The target is the Peptidase M17 leucyl aminopeptidase N-terminal domain-containing protein from Bacteria.

Target sequence: MNVSTHELGLGGLDSLREVDALCLFVAEDDRPLPGIAGYVDWRLCGALSRVLQSGFFVGSRDDSLLLPSDGGFTVPRVFVLGLGRRGGMDAAALGEALASAGQVLARAKVDAVALEIPGQGALDDSARLSAFQERFLPAFKGKKVAVLADKEFARRLPSRKG

Starting minibinder: MKKEFKGFTKEQVEKMVKIIKKIDEYTYKNFEKQKKAYEEIKKLMTEFGKTEQEIFDLYRILIKELQKEEKKK

Here is the predicted structure of the unmutated complex.
Amino acid sequence: MNVSTHELGLGGLDSLREVDALCLFVAEDDRPLPGIAGYVDWRLCGALSRVLQSGFFVGSRDDSLLLPSDGGFTVPRVFVLGLGRRGGMDAAALGEALASAGQVLARAKVDAVALEIPGQGALDDSARLSAFQERFLPAFKGKKVAVLADKEFARRLPSRKG
Amino acid sequence: MKKEFKGFTKEQVEKMVKIIKKIDEYTYKNFEKQKKAYEEIKKLMTEFGKTEQEIFDLYRILIKELQKEEKKK
């Protein structure tokens, strides 16, 4: 299992190497966009916010959207996965979102992915890590996974920073 | 907005607020002008002597503050 950790910020976004897709998780009720999704939107001059405000994609559970990075950062493709409502999210809902993301990325032939593990503020870090390991990582067996995380969460991950 | 934020002067905050209001005004109306307004905010890195991360951090705070003010109306 090839898992690396990167700073949760613009510096971490720019530190990604040999990653062919960034996977964002967006909830229906989470505005302004938090975490790495906010950084990506900023780098894309509001492109994600514009799509969300148009209603074409609103973050509904199991919905997905593909955006090009257009040179705003090193990763060429951005997959956006809907979480549904953030309020009331439990471990099962988080796990389903992670499994759905793994399936979408596998169908798109993504070999190296970066993500921020969703559920911060709704579930504790142990539950977030368990869901990631159980529901997302199996889709990337033998492939590269880069996790964007704050220092506290990064200490729970088994691999070294990338 | 008349608040002071750590590491920024009152004048710097007011300048950024003006540009943020342009971004909101141009949403769905003129993509090229909205993109230019984002580029204007990013140019403040050099003008204020701040990193992109510092500029983004203030931007996010100001968007939240402006949303709160709109809800009071």

All structures and binding effects described here are computed predictions, and none has been measured in a laboratory.

## Mutant 1: F31E

F31, on binder helix 2, rests against target R50. Applied to the starting design, which is the first baseline, F31E is predicted to favor binding. The glutamate keeps that contact and adds a salt bridge with R50, so charge pairing is the likely reason. F31E joins the baseline.

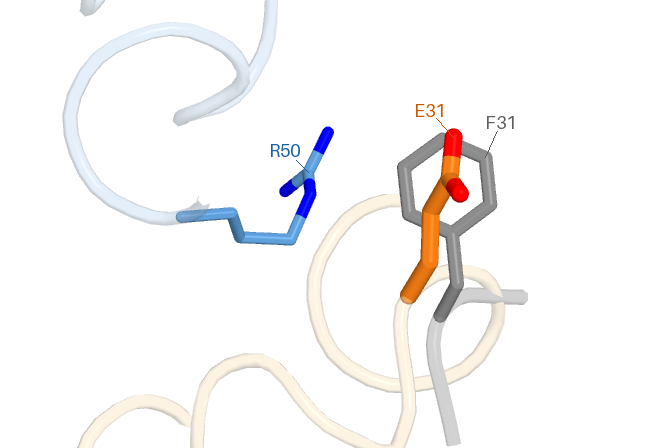
F31E beside target R50, with the old side chain in gray, the new one in orange and the target in blue. Each close-up shows one of several predicted models, with close polar atoms joined by dashes; the discussion ignores those that don't recur across predictions.

## Mutant 2: Y38L, Q53F, R60F, I63M

Binder Y38 touches target C45 and G46, and I63 touches target P32. Binder Q53 hydrogen-bonds to target Y39 and the L10 backbone, and R60 to the target's L33 backbone. Relative to the baseline, these edits greatly weaken the predicted association. No reliable binding pose emerges. Losing the hydrogen-bonding groups may contribute, but no single edit can be blamed.

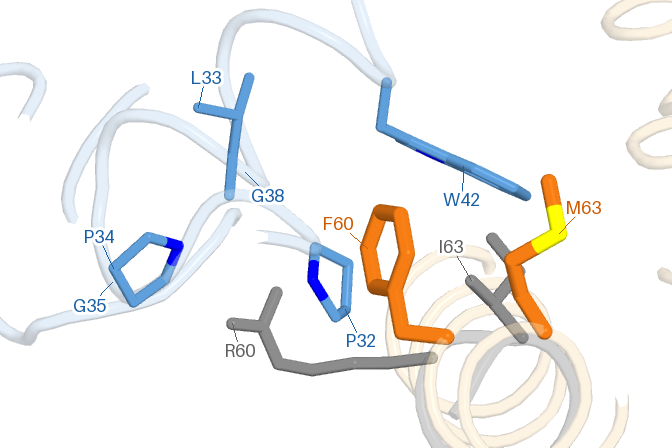
R60F and I63M laid onto the baseline pose, near target P32, L33 and P34.

## Mutant 3: E52I, Q53Y, K64V

Binder E52 hydrogen-bonds to target W42 and forms a salt bridge with target R43. Binder Q53 bonds to target L10 and Y39, while K64 leans on target P32. The edits severely compromise predicted affinity, leaving the binder's placement uncertain. One plausible cause is that isoleucine can make neither of E52's polar interactions.

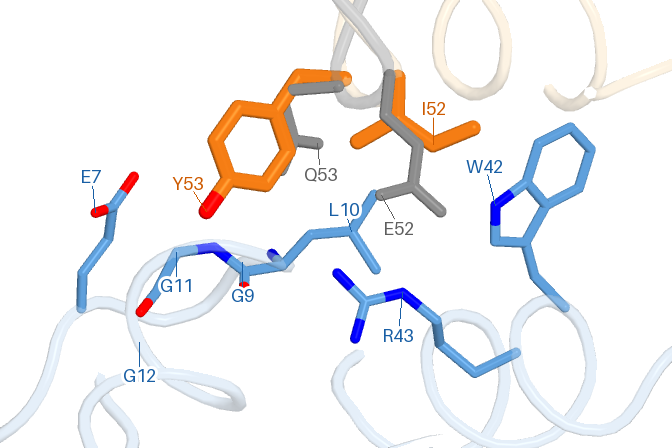
Q53Y and E52I laid onto the baseline pose, near target L10, W42 and R43.

## Mutant 4: Y28A, E31Y, K35L, I55Q

Binder Y28 covers target R50, Q53 and S54. Binder E31, K35 and I55 meet target R50, C45 and W42, respectively. Computed against the baseline, the outcome is strongly negative for binding. The mutant has no well-defined pose. It gives up the acid at 31 and puts a polar group next to the target's tryptophan, either of which could hurt.

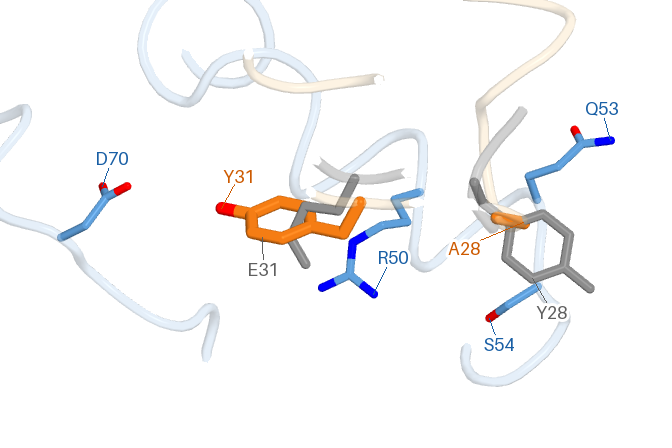
Y28A and E31Y with target R50, Q53 and S54.

## Mutant 5: E31D

This edit shortens binder E31, the salt-bridge partner of target R50, by one methylene. The predicted verdict is destabilizing for binding. Aspartate still touches R50 but loses the salt bridge, suggesting that the acid needs glutamate's reach. The baseline keeps E31.

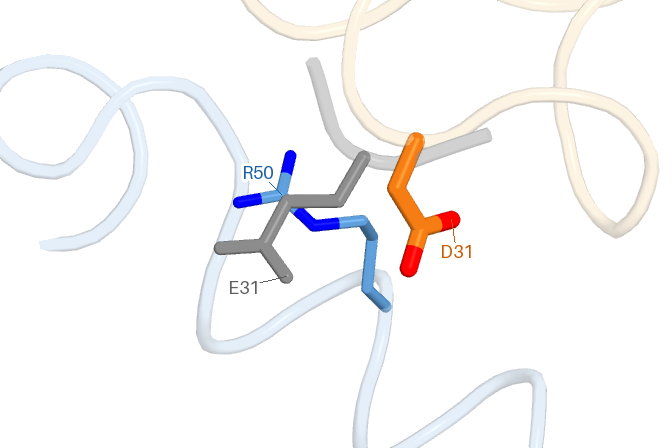
E31D beside target R50.

## Mutant 6: Y28L, A37L, K42Q, R60F

Binder Y28 lies on target R50, Q53 and S54, while A37 has no lasting contact. Binder K42 hydrogen-bonds to the target's W42 backbone, and R60 bonds to the target's L33 backbone and touches P34. When these edits are modeled, the complex is stabilized.

L28 stays on target Q53 and S54, Q42 preserves the backbone bond, and L37 remains out of steady contact. F60 gives up arginine's hydrogen bond and lies against target P32 and P34. Aromatic rings pack well on prolines, which may explain the gain, though R60F is not tested alone. All four edits join the baseline.

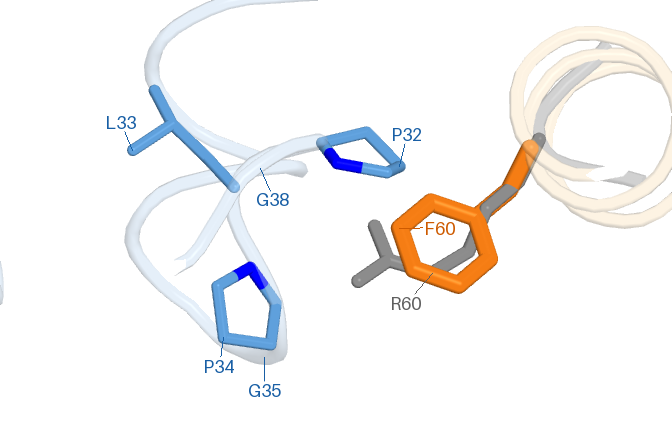
R60F with target P32, L33 and P34.

## Mutant 7: L28R, Q34E, Y38H, F56H

Binder L28 touches target Q53 and S54, and Q34 hydrogen-bonds to target R50. Binder Y38 covers target C45 and G46, and F56 sits against target G38, Y39 and W42. Applied to the baseline, the set is predicted to strongly disfavor binding.

R28 loses steady contact, and binder E31 and E34 both let go of target R50. H38 finds the target's R43 backbone, while H56 keeps target Y39 and W42 but loses G38. The new bond apparently cannot offset the lost R50 interactions and thinner packing.

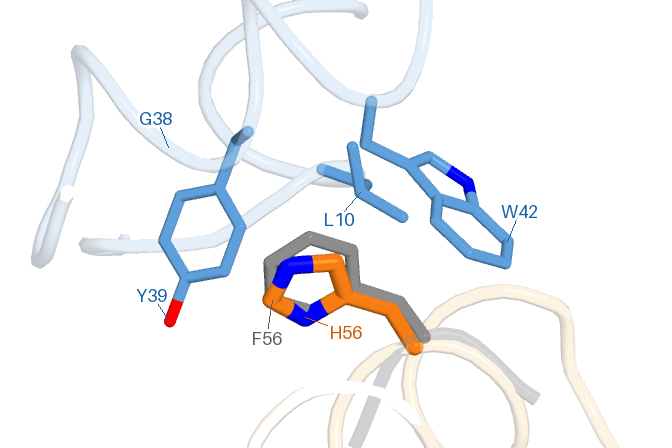
F56H with target L10, G38, Y39 and W42.

## Mutant 8: E39L

Binder E39, on helix 2, only grazes target C45. Relative to the baseline, E39L leaves the predicted association about the same. Leucine settles against C45 and binder K35 reaches target R50, but these contacts seem too peripheral to matter. The baseline keeps E39.

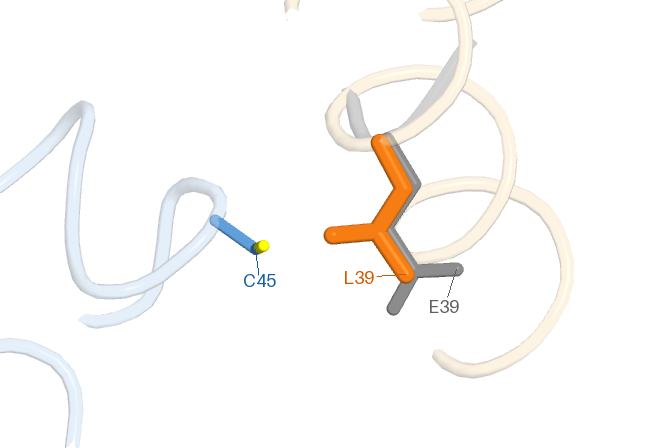
E39L beside target C45.

## Mutant 9: Q42I, F56M, Y59S, Q67T

Binder Q42, F56 and Y59 all contact target W42, while Q67 brushes target R31 and P32. The edits sharply compromise predicted affinity, and no dependable pose is found. Removing two aromatic rings and a hydrogen-bonding amide probably dismantles the seat for W42.

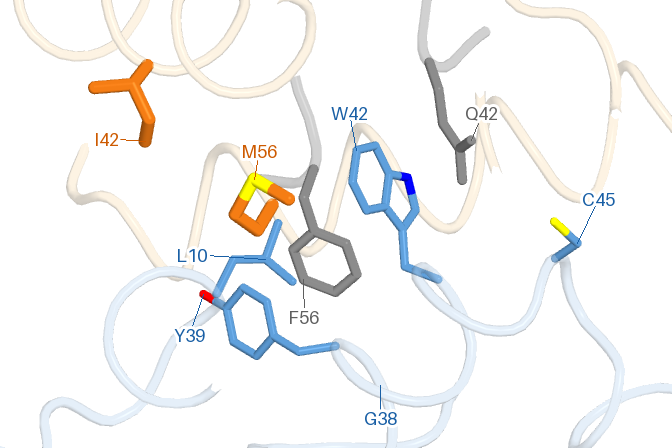
F56M and Q42I with target G38, Y39, W42 and C45.

## Mutant 10: T27I, I41L, I61E

Binder T27, on helix 1, touches target Q53. Binder I41 touches target W42, and I61 has no regular target partner. Computed against the baseline, the outcome is positive for binding.

I27 spreads across target S49, R50 and Q53, and its backbone hydrogen-bonds to R50. L41 stays on W42, and E61 stays out of the interface. Binder Q34 gains bonds to the target's C45 and G46 backbone, and Y38 gains contact with target W42. Broader packing at 27 is a plausible driver, although the edits are not separated. All three join the baseline.

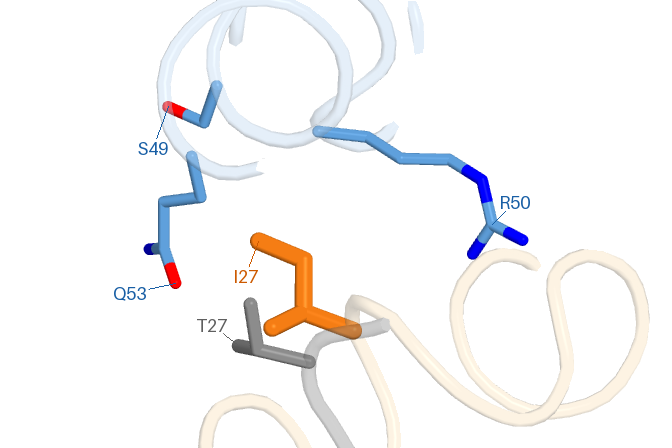
T27I with target S49, R50 and Q53.

## Mutant 11: L28E

Binder L28 lies against target Q53 and S54. The predicted verdict on L28E is strongly destabilizing for binding. Glutamate hydrogen-bonds to target Q53 but leaves S54, and the bonds recently gained by binder I27 and Q34 disappear. A charge here seems to unsettle the neighboring interface by more than a new hydrogen bond repays.

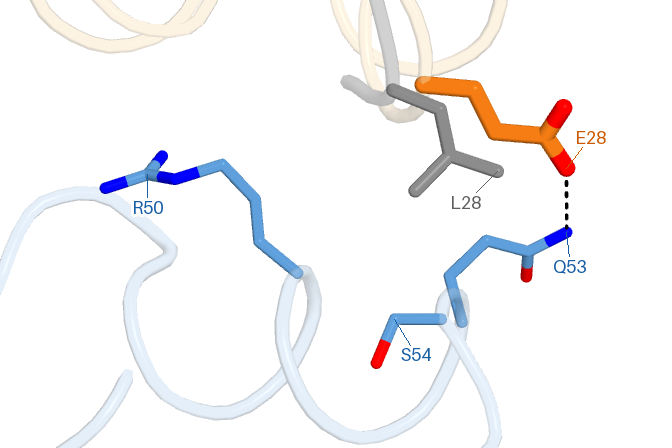
L28E with target R50, Q53 and S54.

## Mutant 12: I23Y, L28I, Y38Q

Binder I23 makes no steady contact, L28 meets target Q53 and S54, and Y38 spans target W42, C45 and G46. When these edits are modeled, the complex is destabilized.

Y23 finds no partner, I28 only skims the target, and binder I27 loses target S49 and R50. Q38 bonds to the target's W42 backbone but leaves G46. Looser packing along helix 1 and the missing ring at 38 are both likely costs.

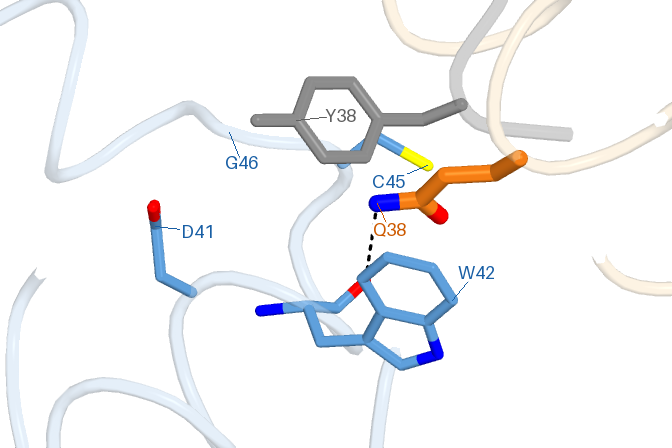
Y38Q with target D41, W42, C45 and G46.

## Mutant 13: E39M

Binder E39 makes only glancing contact with target C45. Applied to the baseline, E39M is predicted to be roughly binding-neutral. Methionine contacts C45 more fully, as leucine does, again suggesting that extra packing here is worth little. The edit is not kept.

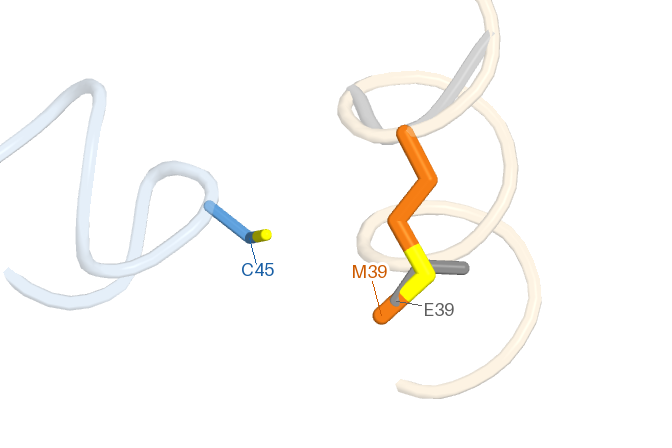
E39M beside target C45.

## Mutant 14: D24G, Q42K, Q53E, F56L

Binder D24 grazes target Q53. Binder Q42 and Q53 bond to the backbone of target W42 and L10, respectively, and F56 covers target G38, Y39 and W42. Relative to the baseline, the edits greatly weaken the modeled association, and the pose is unresolved.

Lysine at 42 makes the backbone bond in the starting design, so it is a less likely culprit. Losing the ring at 56, adding charge at 53 or loosening helix 1 with glycine could each contribute.

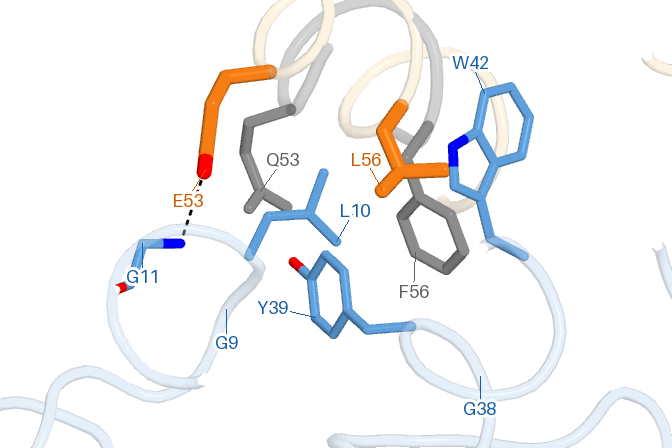
F56L and Q53E with target L10, G38, Y39 and W42.

## Mutant 15: L28I, L41N, I55W

Binder L28 contacts target Q53 and S54, while L41 and I55 both rest on target W42. The edits heavily compromise predicted affinity.

I28 keeps only target Q53, and N41 scarcely reaches W42. W55 still touches it, but binder Q42 loses its hold on W42 and K35 leaves target C45. A polar group at 41 and extra bulk at 55 may spoil the fit around the tryptophan.

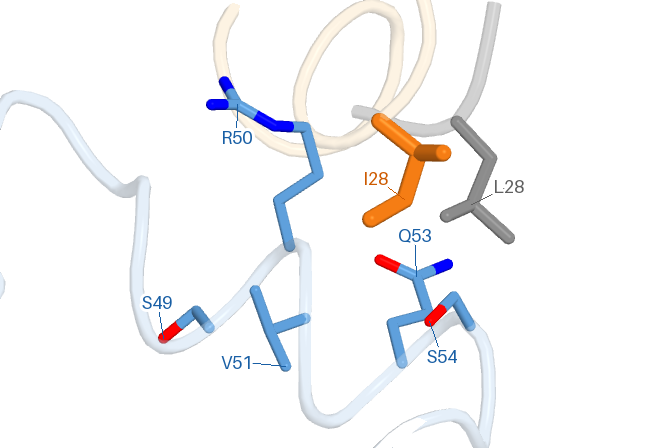
L28I with target R50, Q53 and S54.

## Mutant 16: Q42E, E52Q, Y59A, F60M

Binder Q42, E52 and Y59 all engage target W42. E52 also pairs with target R43, and F60 covers target P32 and P34. Computed against the baseline, the outcome is strongly negative for binding, with no trustworthy pose.

Chemistry suggests several causes. A charged glutamate cannot donate the hydrogen bond at 42, glutamine cannot form the salt bridge at 52, and two aromatic surfaces are gone.

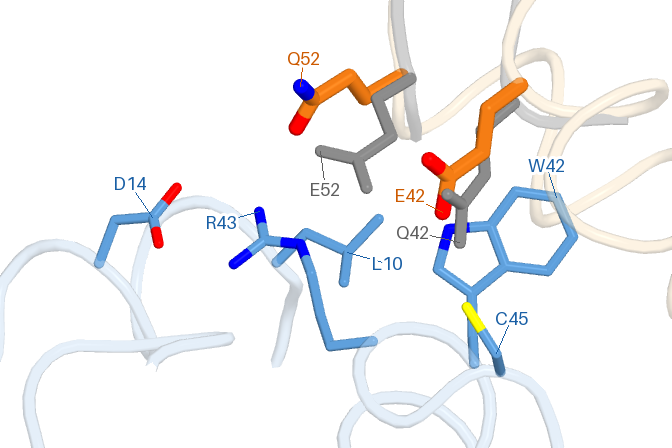
E52Q and Q42E laid onto the baseline pose, near target L10, W42 and R43.

## Mutant 17: E39R

This edit reverses the charge of binder E39, which just brushes target C45. The predicted verdict is about neutral for binding. Arginine likewise only brushes C45, and binder I27 loses its backbone bond to target R50 without evident cost. Position 39 seems indifferent to charge, and E39 stays.

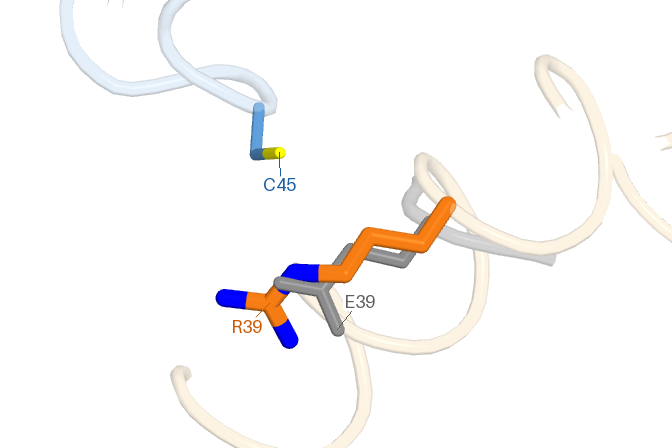
E39R beside target C45.

## Mutant 18: Y26R, L41M, F56I, Q67W

Binder Y26 lightly touches target R50, as Q67 does target R31 and P32. Binder L41 and F56 lie on target W42, with F56 also covering target G38 and Y39. When these edits are modeled, the complex is greatly destabilized.

No clear pose is available to explain this. Beta-branched isoleucine may be a poor substitute for the flat ring at 56, though the other edits could share the blame.

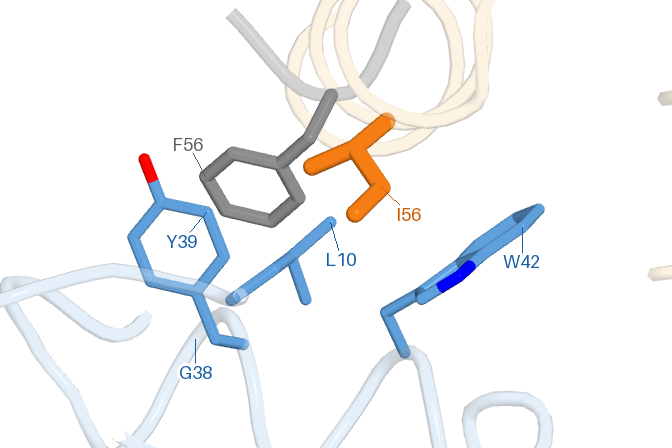
F56I with target L10, G38, Y39 and W42.

## Mutant 19: K35M

Binder K35, on helix 2, leans on target C45. Applied to the baseline, K35M is expected to be about binding-neutral. Methionine keeps C45, and both it and binder L28 gain contact with target R50. Binder I27 and Q34 lose their backbone-mediated bonds, so gains and losses may cancel. The edit is not kept.

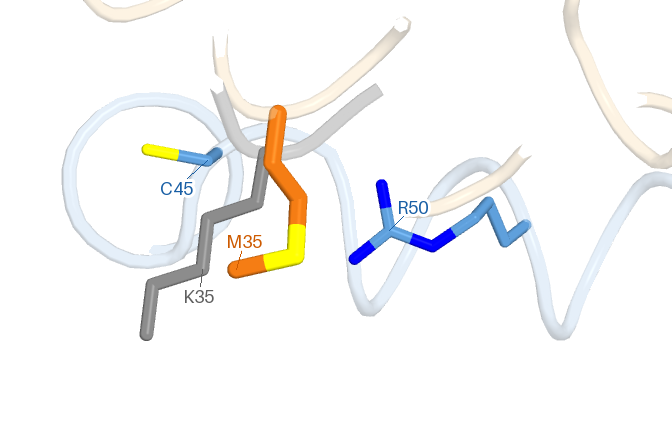
K35M with target C45 and R50.

## The best design and what the target wants

Mutant 10 is the best design overall, with predicted binding far better than at the start. It carries T27I, Y28L, F31E, A37L, I41L, K42Q, R60F and I61E.

Final sequence: MKKEFKGFTKEQVEKMVKIIKKIDEYILKNEEKQKKLYEELQKLMTEFGKTEQEIFDLYFELIKELQKEEKKK

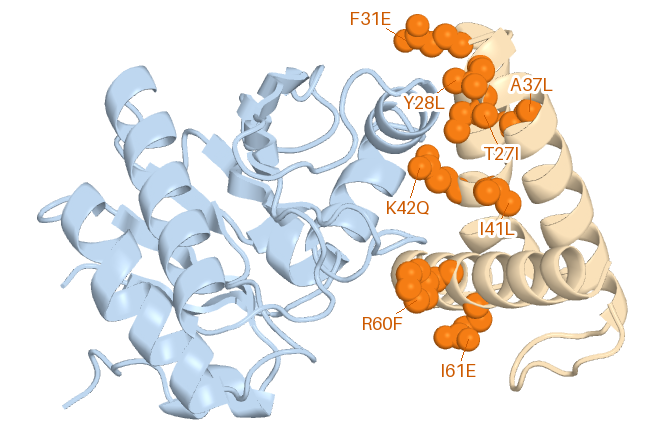
The whole final complex, with the target in pale blue, the binder in pale orange and side chains that differ from the start as orange spheres.

The predictions favor a hydrophobic cradle for target W42, built from aliphatic binder residues at 41 and 55 and aromatic ones at 38, 56 and 59. Polar groups surround it. Binder Q42 bonds to the target's W42 backbone, E52 engages target W42 and R43, and binder Q53 bonds to the target's L10 backbone. Every mutant that alters binder 52, 53, 55, 56 or 59 fares far worse, although each also carries other edits.

Around target R50, the predictions favor nonpolar I27 and L28, a hydrogen-bonding Q34 and glutamate at 31 on the binder. Glutamate beats both phenylalanine and aspartate in single edits, although its salt bridge is not evident in the final model. Binder F60, I63 and K64 cover target P32, with F60 extending to P34. Binder 39 tolerates varied side chains without gain, and 35 tolerates methionine.

The clearest things to avoid, on these predictions, are glutamate at binder 28 and a shorter acid at 31. The combined edits also argue against removing aromatic rings around target W42, placing polar residues at binder 41 or 55, and neutralizing binder E52.